# Minibinder mutations at the surface of a 5'-nucleotidase

The target is a 5'-nucleotidase from Pseudomonadota, or possibly one domain of it.

Target sequence: MKVAFDGDAVIFSEESQEIYDSQGLDAFDKNEKNLANKPLSGGPFKPFLSELHRIQNLFPQSDCPIRIALVTARSAPSHERVIRTLREWKIRIDESLFLGGLQKVEFLKVYQADIFFDDQEENCDSASEEVPTGQVVNLKA

Starting binder sequence: SPSVNFARLMRAMARILGFEDPDEVIEAYEREVGEGEDEERSPEEEQRRLRVFLRFLARLLEERRQ

Computed backbone of the complex, before any changes:
């Protein structure tokens, strides 16, 4: 089973996404580069990701029935903070796709994801044409 | 927008993890947590339910491997 997650506002908090939404890509990239050593806060699906990781650890790595993918619009330089955050959490992600401006649905189709989670309606609408997709709700947002 | 059927995801997870009867496992989960099968749930409740179900499956797998 291949489970794919968006990053920001899904497994990570909305903090960085709010900078992007209010100040644009250049401010976002500068912020994330400057804070690359400070782990991102957990989002609404971090506990779900943690349980998937716990299940993975019940199996030998060569015989694990679950693969976890991160599918994010982040690219260089903002990708570094993501990698360091996952290392800090000690959560294994089997594939990490830093797509930038590329459409998630095309990679999800080729990857053959069994399910995808994203917080943005536009991403969920396009992905749901090819992959079962759950829209993530942020309780504070 | 289209919604994911979380019951379909729960069944798929149980089947892939080697449970012979996914519906029996889901029913056992529902009995343990006291949830009704006709209960309507908010999206937030469905998110919580999915995480709790995965914890339940992990516990059963640990018991099987001992």
């Amino acid at each position: 089973m291949k489970v794919a997650f968006d990053g920001d506002a899904v497994i990570f908090s909305e903090e960085s996404q709010e900078i992007y939404d209010s100040q644009g890509l250049d401010a976002f990239d500068k912020n994330e580069k400057n804070l690359a050593n400070k782990p991102l806060s957990g989002g609404p699906f971090k506990p779900f990701l943690s349980e998937l990781h716990r299940i993975q650890n019940l199996f030998p790595q060569s015989d694990c029935p679950i693969r976890i993918a991160l599918v994010t619009a982040r690219s260089a330089p903002s990708h570094e903070r993501v990698i360091r955050t996952l290392r800090e959490w000690k959560i294994r992600i089997d594939e990490s796709l830093f797509l930038g401006g590329l459409q998630k649905v095309e990679f999800l189709k080729v990857y053959q994801a069994d399910i995808f989670f994203d917080d943005q309606e536009e991403n969920c609408d396009s992905a749901s044409e090819e992959v079962p997709t759950g829209q993530v709700v942020n309780l504070k947002a | 927008s289209p919604s994911v059927n979380f019951a379909r995801l729960m069944r798929a997870m149980a089947r892939i993890l080697g449970f012979e009867d996914p519906d029996e496992v889901i029913e056992a989960y529902e009995r343990e947590v006291g949830e009704g099968e006709d209960e309507e749930r908010s999206p937030e409740e469905e998110q919580r339910r999915l995480r709790v179900f995965l914890r339940f499956l992990a516990r059963l797998l640990e018991e099987r491997r001992q």

All structures and binding effects described here are computed, and none has been measured.

## The binder's third helix and the region around target Ile55

The first mutant is Glu44Asp, with the starting design as the reference. Binder Glu44, in helix 3, rests against the target's loop residues Val137 and Leu139. Carrying Glu44Asp, the binder is predicted to attach about as firmly as before. The shorter aspartate keeps the charge and still reaches Leu139, though not Val137, while binder Val4 picks up target Ile115. The extra length of glutamate seems to matter little, and the reference stays.

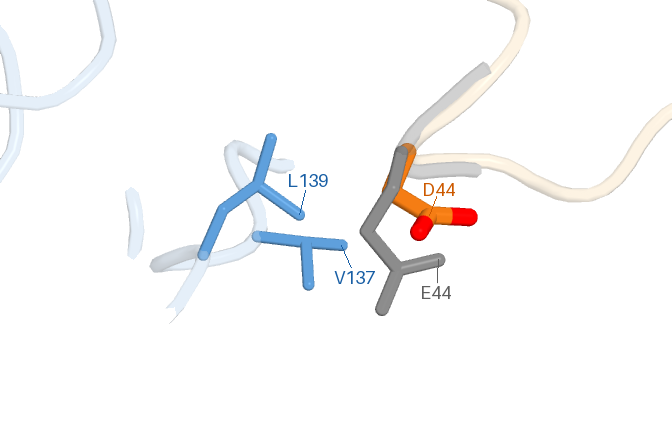
Glu44Asp beside target Val137 and Leu139, with the old side chain in gray, the new one in orange and target residues in blue. The close-ups each come from a single predicted structure, whose polar contacts are dashed; the text goes by what most predictions agree on, which may be fewer bonds.

Leu17Met/Arg55His alters both binding helices. Binder Leu17, in helix 1, lies against target Ile55 and Ile66, and binder Arg55, in helix 3, forms a salt bridge with target Glu51. This mutant is probably a weaker binder than the reference and is dropped. It has no reliably modelled position on the target, so its contacts are unknown. Methionine is more flexible than leucine, and histidine is shorter than arginine and mostly uncharged, so either mutation could be responsible.

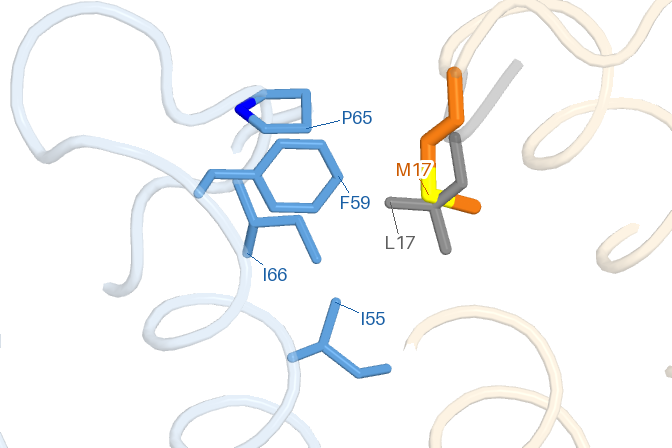
Leu17Met, laid onto the reference pose, with target Ile55, Phe59, Pro65 and Ile66.

Ala58Phe enlarges a small helix 3 residue that touches target Ile55. The computed effect is unfavorable for binding, and alanine stays. No dependable pose emerges. Phenylalanine suits a hydrophobic partner in principle, but there may be no room for a ring where the binder's helix meets the target's.

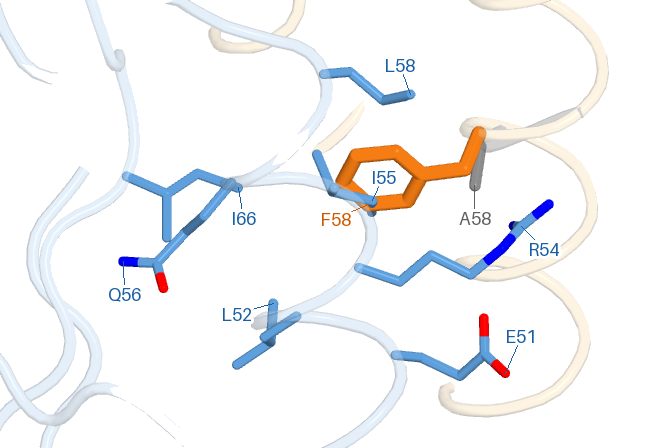
Ala58Phe, laid onto the reference pose, with target Glu51, Leu52, Arg54, Ile55, Gln56, Leu58 and Ile66.

Arg65Ile lies near the end of helix 3, where the binder's arginine leans on target Leu58 and Phe59 and hydrogen-bonds to the Leu58 backbone. Predicted affinity roughly matches the reference, which is retained. Isoleucine cannot make the hydrogen bond but keeps both nonpolar contacts, which may be what this position mainly supplies. Elsewhere, binder Leu9 gains target Thr133 and binder Ile16 gains target Asp114, while binder Arg55 stops packing against target Glu51.

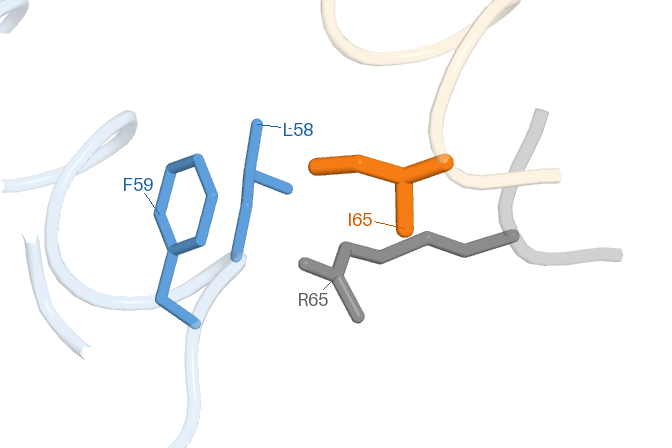
Arg65Ile with target Leu58 and Phe59.

Ala58Asp returns to the binder alanine that faces target Ile55. With aspartate introduced, predicted affinity falls, and the mutation is discarded. Again the complex cannot be modelled with confidence. Stripping water from a carboxylate to set it against isoleucine is likely to be costly. Together with the phenylalanine result, this suggests a site suited to something both small and nonpolar.

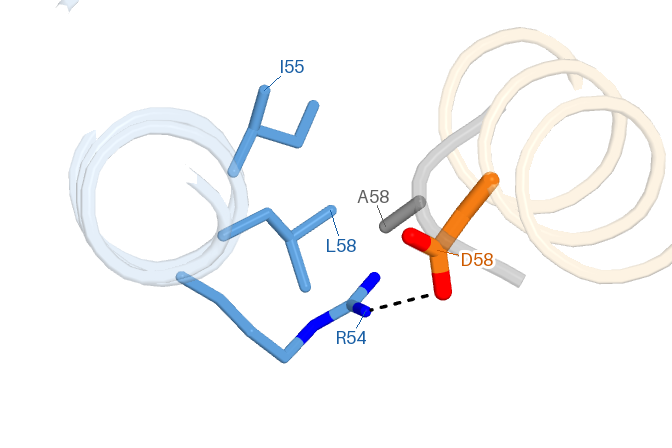
Ala58Asp with target Arg54, Ile55 and Leu58.

Leu17Gly/Arg55Asn again replaces the binder leucine that touches target Ile55 and Ile66 and the binder arginine that pairs with target Glu51. It is expected to yield a looser binder and is not kept. Its placement is too uncertain to read contacts from. Glycine removes a hydrophobic side chain and tends to destabilize helices, while asparagine cannot form a salt bridge. Neither position is varied alone, so their contributions remain entangled.

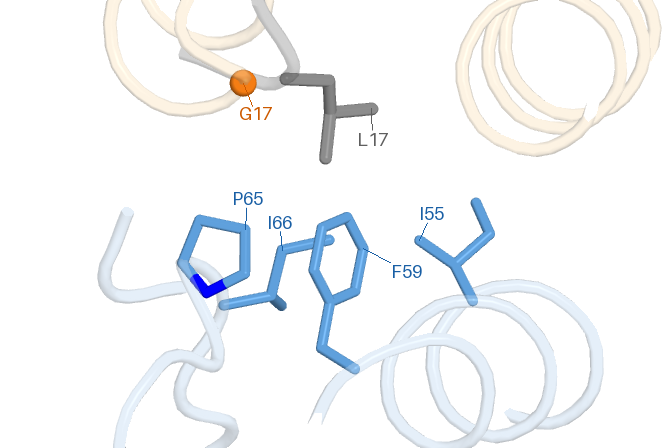
Leu17Gly with target Ile55, Phe59, Pro65 and Ile66.

## Helix 1 beside the target's N-terminus

Ile16Lys puts a positive charge in helix 1, where the binder's isoleucine touches target Met1. Carrying this mutation, the binder is predicted to attach far more firmly, and it becomes the reference. Lys16 keeps the Met1 contact and also reaches target Asp114, forming a salt bridge. Lysine probably suits the spot because its hydrocarbon stem can lie against methionine while its charged tip meets the carboxylate.

Other contacts adjust as well. Binder Leu9 gains target Thr133, binder Leu17 trades target Ile55 for Met1, and binder Glu44 loses target Val137.

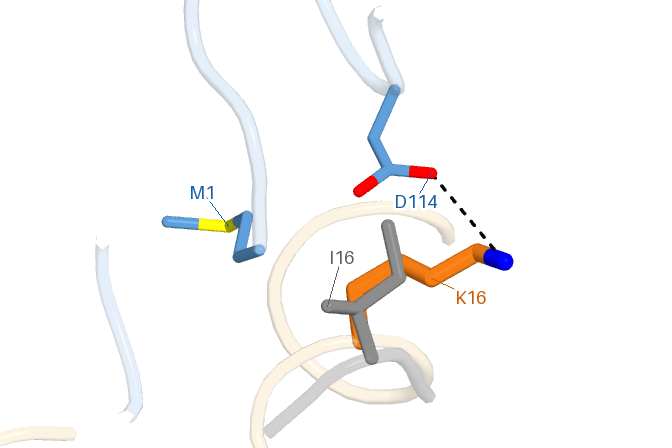
Ile16Lys with target Met1 and Asp114, the old binder laid onto the new pose.

## Along helix 3

Glu44Leu/Arg65Trp changes both ends of helix 3. In the new reference, binder Glu44 touches target Leu139, while binder Arg65 contacts target Phe59 and hydrogen-bonds to the backbone of target Leu58. The mutant probably binds no differently from the reference and is not adopted. Leu44 covers both Val137 and Leu139, and Trp65 keeps Phe59 without the hydrogen bond. Opposing effects could cancel, but the neutral single mutations already seen suggest that both positions are fairly tolerant.

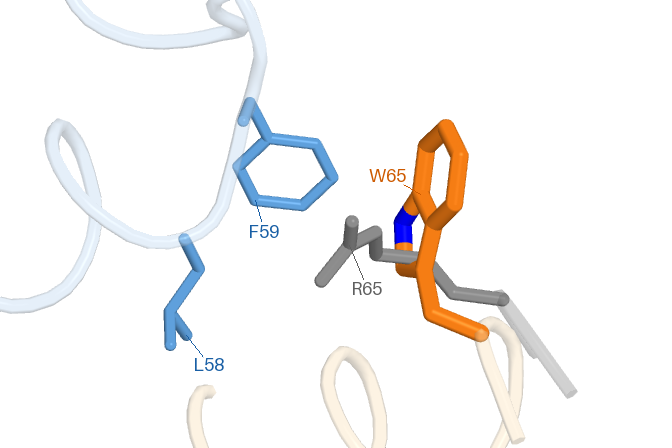
Arg65Trp with target Leu58 and Phe59.

Arg65Lys keeps the charge of the binder residue that meets target Phe59 and the Leu58 backbone. Its predicted effect on binding is unfavorable, so arginine remains. Lysine preserves the hydrogen bond and packs against target Leu58, but no longer against Phe59. Arginine, isoleucine and tryptophan all touch that ring, so contact with Phe59 may count for more than either the charge or the hydrogen bond. A chemically conservative substitution can still miss the useful contact.

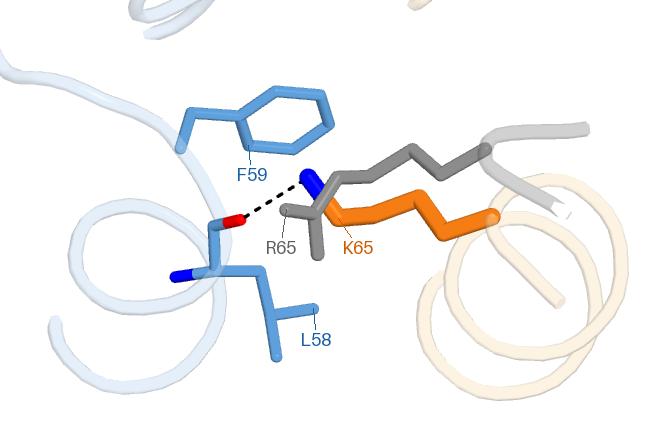
Arg65Lys with target Leu58 and Phe59.

Arg8Met/Pro43Ile combines a mutation in each binding helix. Binder Arg8 only grazes target Ser128 and Pro132, and binder Pro43 sits against target Val137. Computed affinity is about level with the reference, which is unchanged. Met8 merely brushes Pro132, and Ile43 takes over the Val137 contact. Neither hydrophobic side chain finds a new partner, which probably explains the lack of effect.

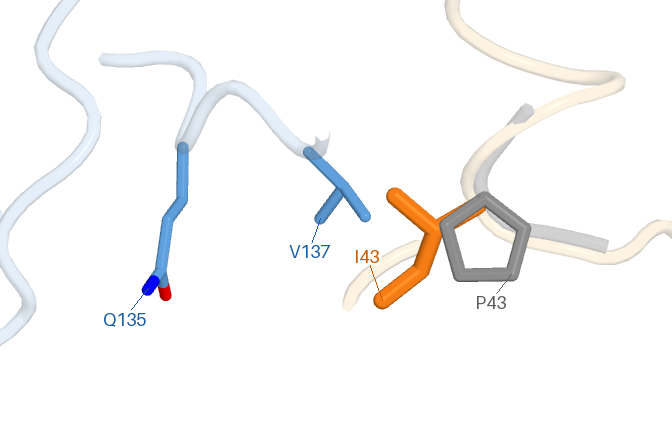
Pro43Ile with target Gln135 and Val137.

Gln47Leu replaces a binder glutamine that packs against target Phe45 and Val137 and hydrogen-bonds to the Val137 backbone. With leucine introduced, predicted affinity falls sharply, and glutamine is retained. Leu47 keeps only Phe45, and the binder shifts on the target. In helix 1, binder Leu9 loses target Pro132 and Thr133, and binder Ala12 loses target Ile115. Leucine is similar in size to glutamine but has no amide, so the missing hydrogen bond is the likely cause. That bond may help hold the whole binder in register.

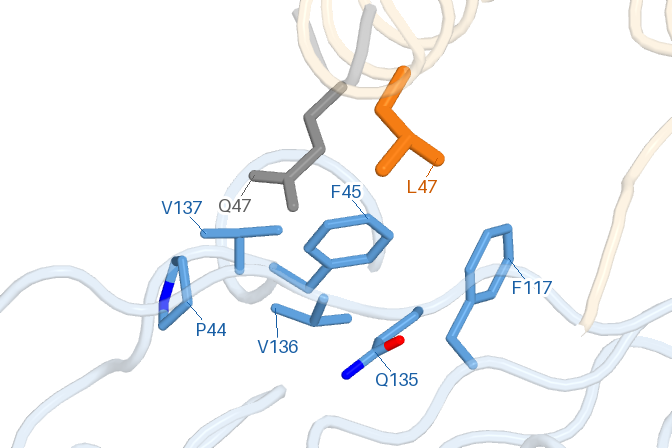
Gln47Leu with target Pro44, Phe45, Phe117, Gln135, Val136 and Val137.

Arg51Leu sits one turn further along, where the binder's arginine lies on target Pro47 and Phe48. The mutation is predicted to yield a tighter binder, and it joins Ile16Lys in the reference. Leu51 touches the same residues, while contact with target Val137 passes from binder Pro43 to Glu44. Arginine had no salt bridge here, so leucine probably covers the same nonpolar patch without bringing a charge into it. Unlike at binder position 47, there is no hydrogen bond to the target to give up.

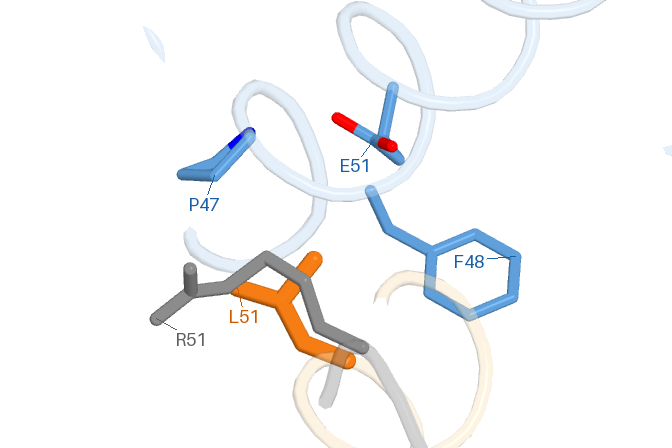
Arg51Leu with target Pro47, Phe48 and Glu51.

## Helix 1 and the target surface around Ile115 and Thr133

Pro2Thr/Met13Glu changes two residues in helix 1. Binder Pro2 has no consistent partner, whereas binder Met13 nestles among target Met1, Phe48 and Ile115. Carrying this pair, the binder is expected to attach far less firmly, and both mutations are dropped. Thr2 just skims target Ser128 and Thr133, and Glu13 keeps only Met1.

The binder also moves. Its Leu9 trades target Thr133 for Ile115, its Ala12 loses Ile115 and its Lys16 stops packing on Met1, while its Val4 and Leu50 pick up target Thr133 and Phe45, respectively. A carboxylate in a hydrophobic cluster is a plausible cause, although the two mutations are not tested separately.

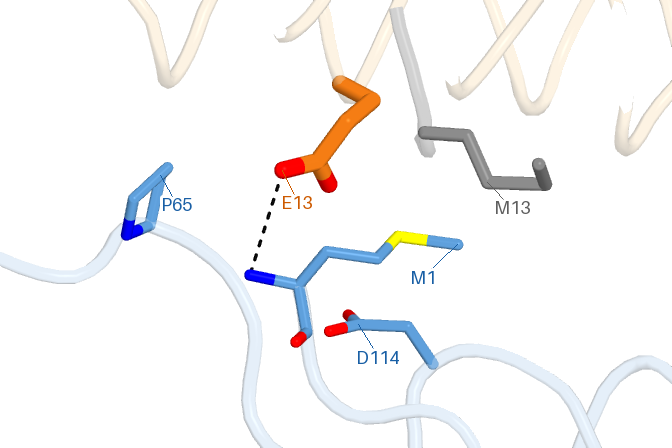
Met13Glu with target Met1, Pro65 and Asp114, the old binder laid onto the new pose.

In Val4Glu/Ala12Val, binder Val4 starts without a steady contact in the current reference, and binder Ala12 touches target Ile115 and Pro132. The mutant is probably a stronger binder, and it becomes the reference with both mutations. Glu4 also has no steady partner. Val12 keeps the alanine's contacts and adds target Asp114, and binder Asn5 gains a hydrogen bond to the backbone of target Thr133. Valine may fill the space more completely, but an indirect contribution from Glu4 cannot be excluded.

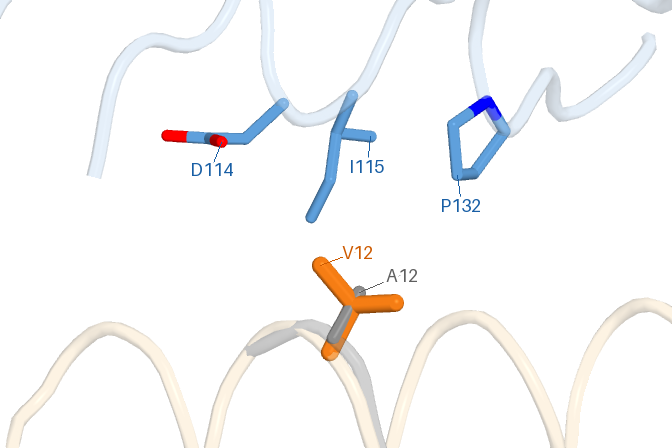
Ala12Val with target Asp114, Ile115 and Pro132.

Val12Leu/Gln47Ala enlarges the binder valine that touches target Asp114, Ile115 and Pro132. It also trims the binder glutamine that meets target Phe45 and the Val137 backbone. The computed effect is unfavorable, and the reference stands. Leu12 loses Asp114, and Ala47 keeps Phe45 without the hydrogen bond, although binder Arg55 regains its salt bridge with target Glu51. The loss fits the lesson of Gln47Leu, but leucine may also fit position 12 less well.

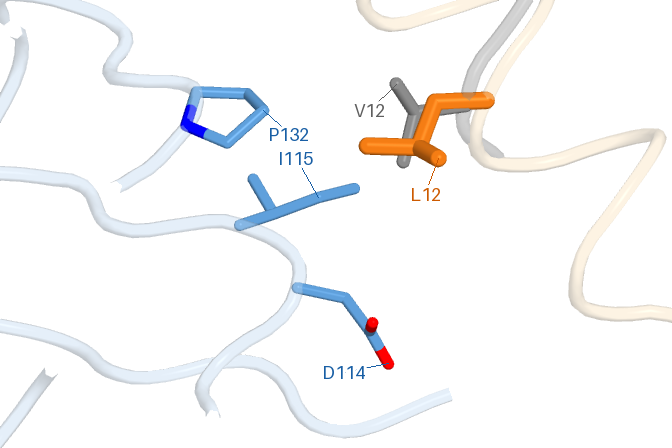
Val12Leu with target Asp114, Ile115 and Pro132.

Asn5Gln lengthens the binder side chain that hydrogen-bonds to the backbone of target Thr133. Predicted affinity is about the same as for the reference, so asparagine stays. Gln5 loses the bond and only brushes target Thr133 and Gln135, while binder Leu9 gains target Ile115 and Phe117. Either this hydrogen bond is worth little or the added packing makes up for it.

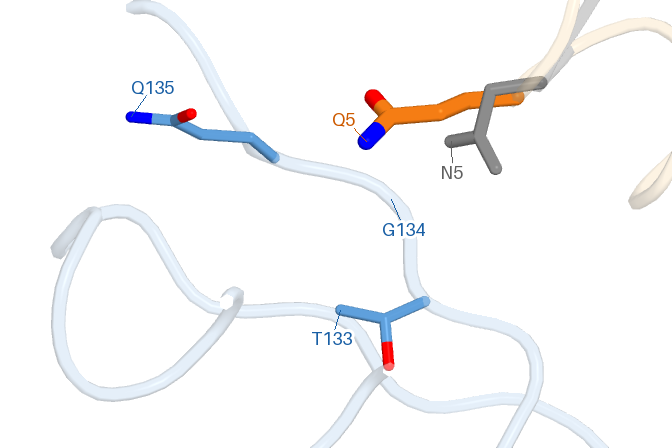
Asn5Gln with target Thr133, Gly134 and Gln135.

Leu9His puts a polar ring where the binder's leucine lies against target Pro132 and Thr133. With histidine introduced, predicted affinity falls, and leucine is kept. His9 touches target Ile115 and hydrogen-bonds to the Thr133 backbone. However, binder Asn5 loses its own bond to that backbone, and binder Val12 and Met13 both lose Ile115. The histidine appears to gain its contacts at its neighbors' expense.

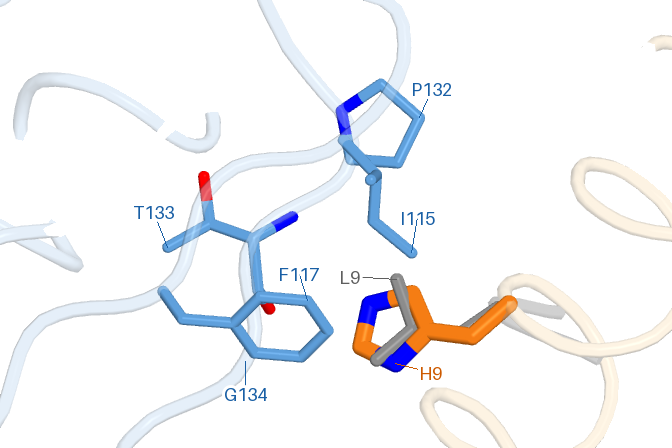
Leu9His with target Ile115, Phe117, Pro132, Thr133 and Gly134.

## The whole interface

The best design carries Val4Glu/Ala12Val/Ile16Lys/Arg51Leu. It is predicted to bind far more strongly than the starting design, and its interface is modelled with confidence.

Final binder sequence: SPSENFARLMRVMARKLGFEDPDEVIEAYEREVGEGEDEERSPEEEQRRLLVFLRFLARLLEERRQ

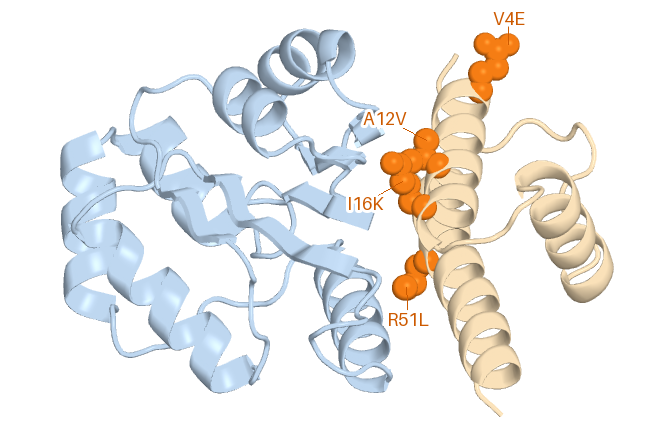
The final complex, with the target in pale blue, the binder in pale orange and the side chains that differ from the start as orange spheres.

## What this target wants from a binder

The predictions favor a nonpolar center with a few well-placed polar contacts. The clearest of these are a lysine at binder position 16, reaching past target Met1 to Asp114, and a glutamine at binder position 47, bonded to the backbone of target Val137.

On helix 1, the models favor Leu9 and Val12 against the target's surface around Pro132, and Met13 among target Met1, Phe48 and Ile115. The evidence for positions 12 and 13 comes from paired mutations. On helix 3, they favor leucine at position 51 over target Pro47 and Phe48, a small nonpolar residue at 58 against target Ile55, and a side chain at 65 that reaches target Phe59.

Binder Leu50 and Leu54 add hydrophobic packing, and binder Glu62 pairs with target Arg54, but none of them is varied. Binder Leu17 and Arg55 are best kept, since replacing them together lowers predicted affinity. Binder positions 5, 8, 43 and 44 appear more forgiving.

The predictions argue against bulk or negative charge at binder position 58, histidine at 9, lysine at 65 and, less certainly, glutamate at 13. They also argue against trading the backbone hydrogen bond of binder Gln47 for a purely hydrophobic contact.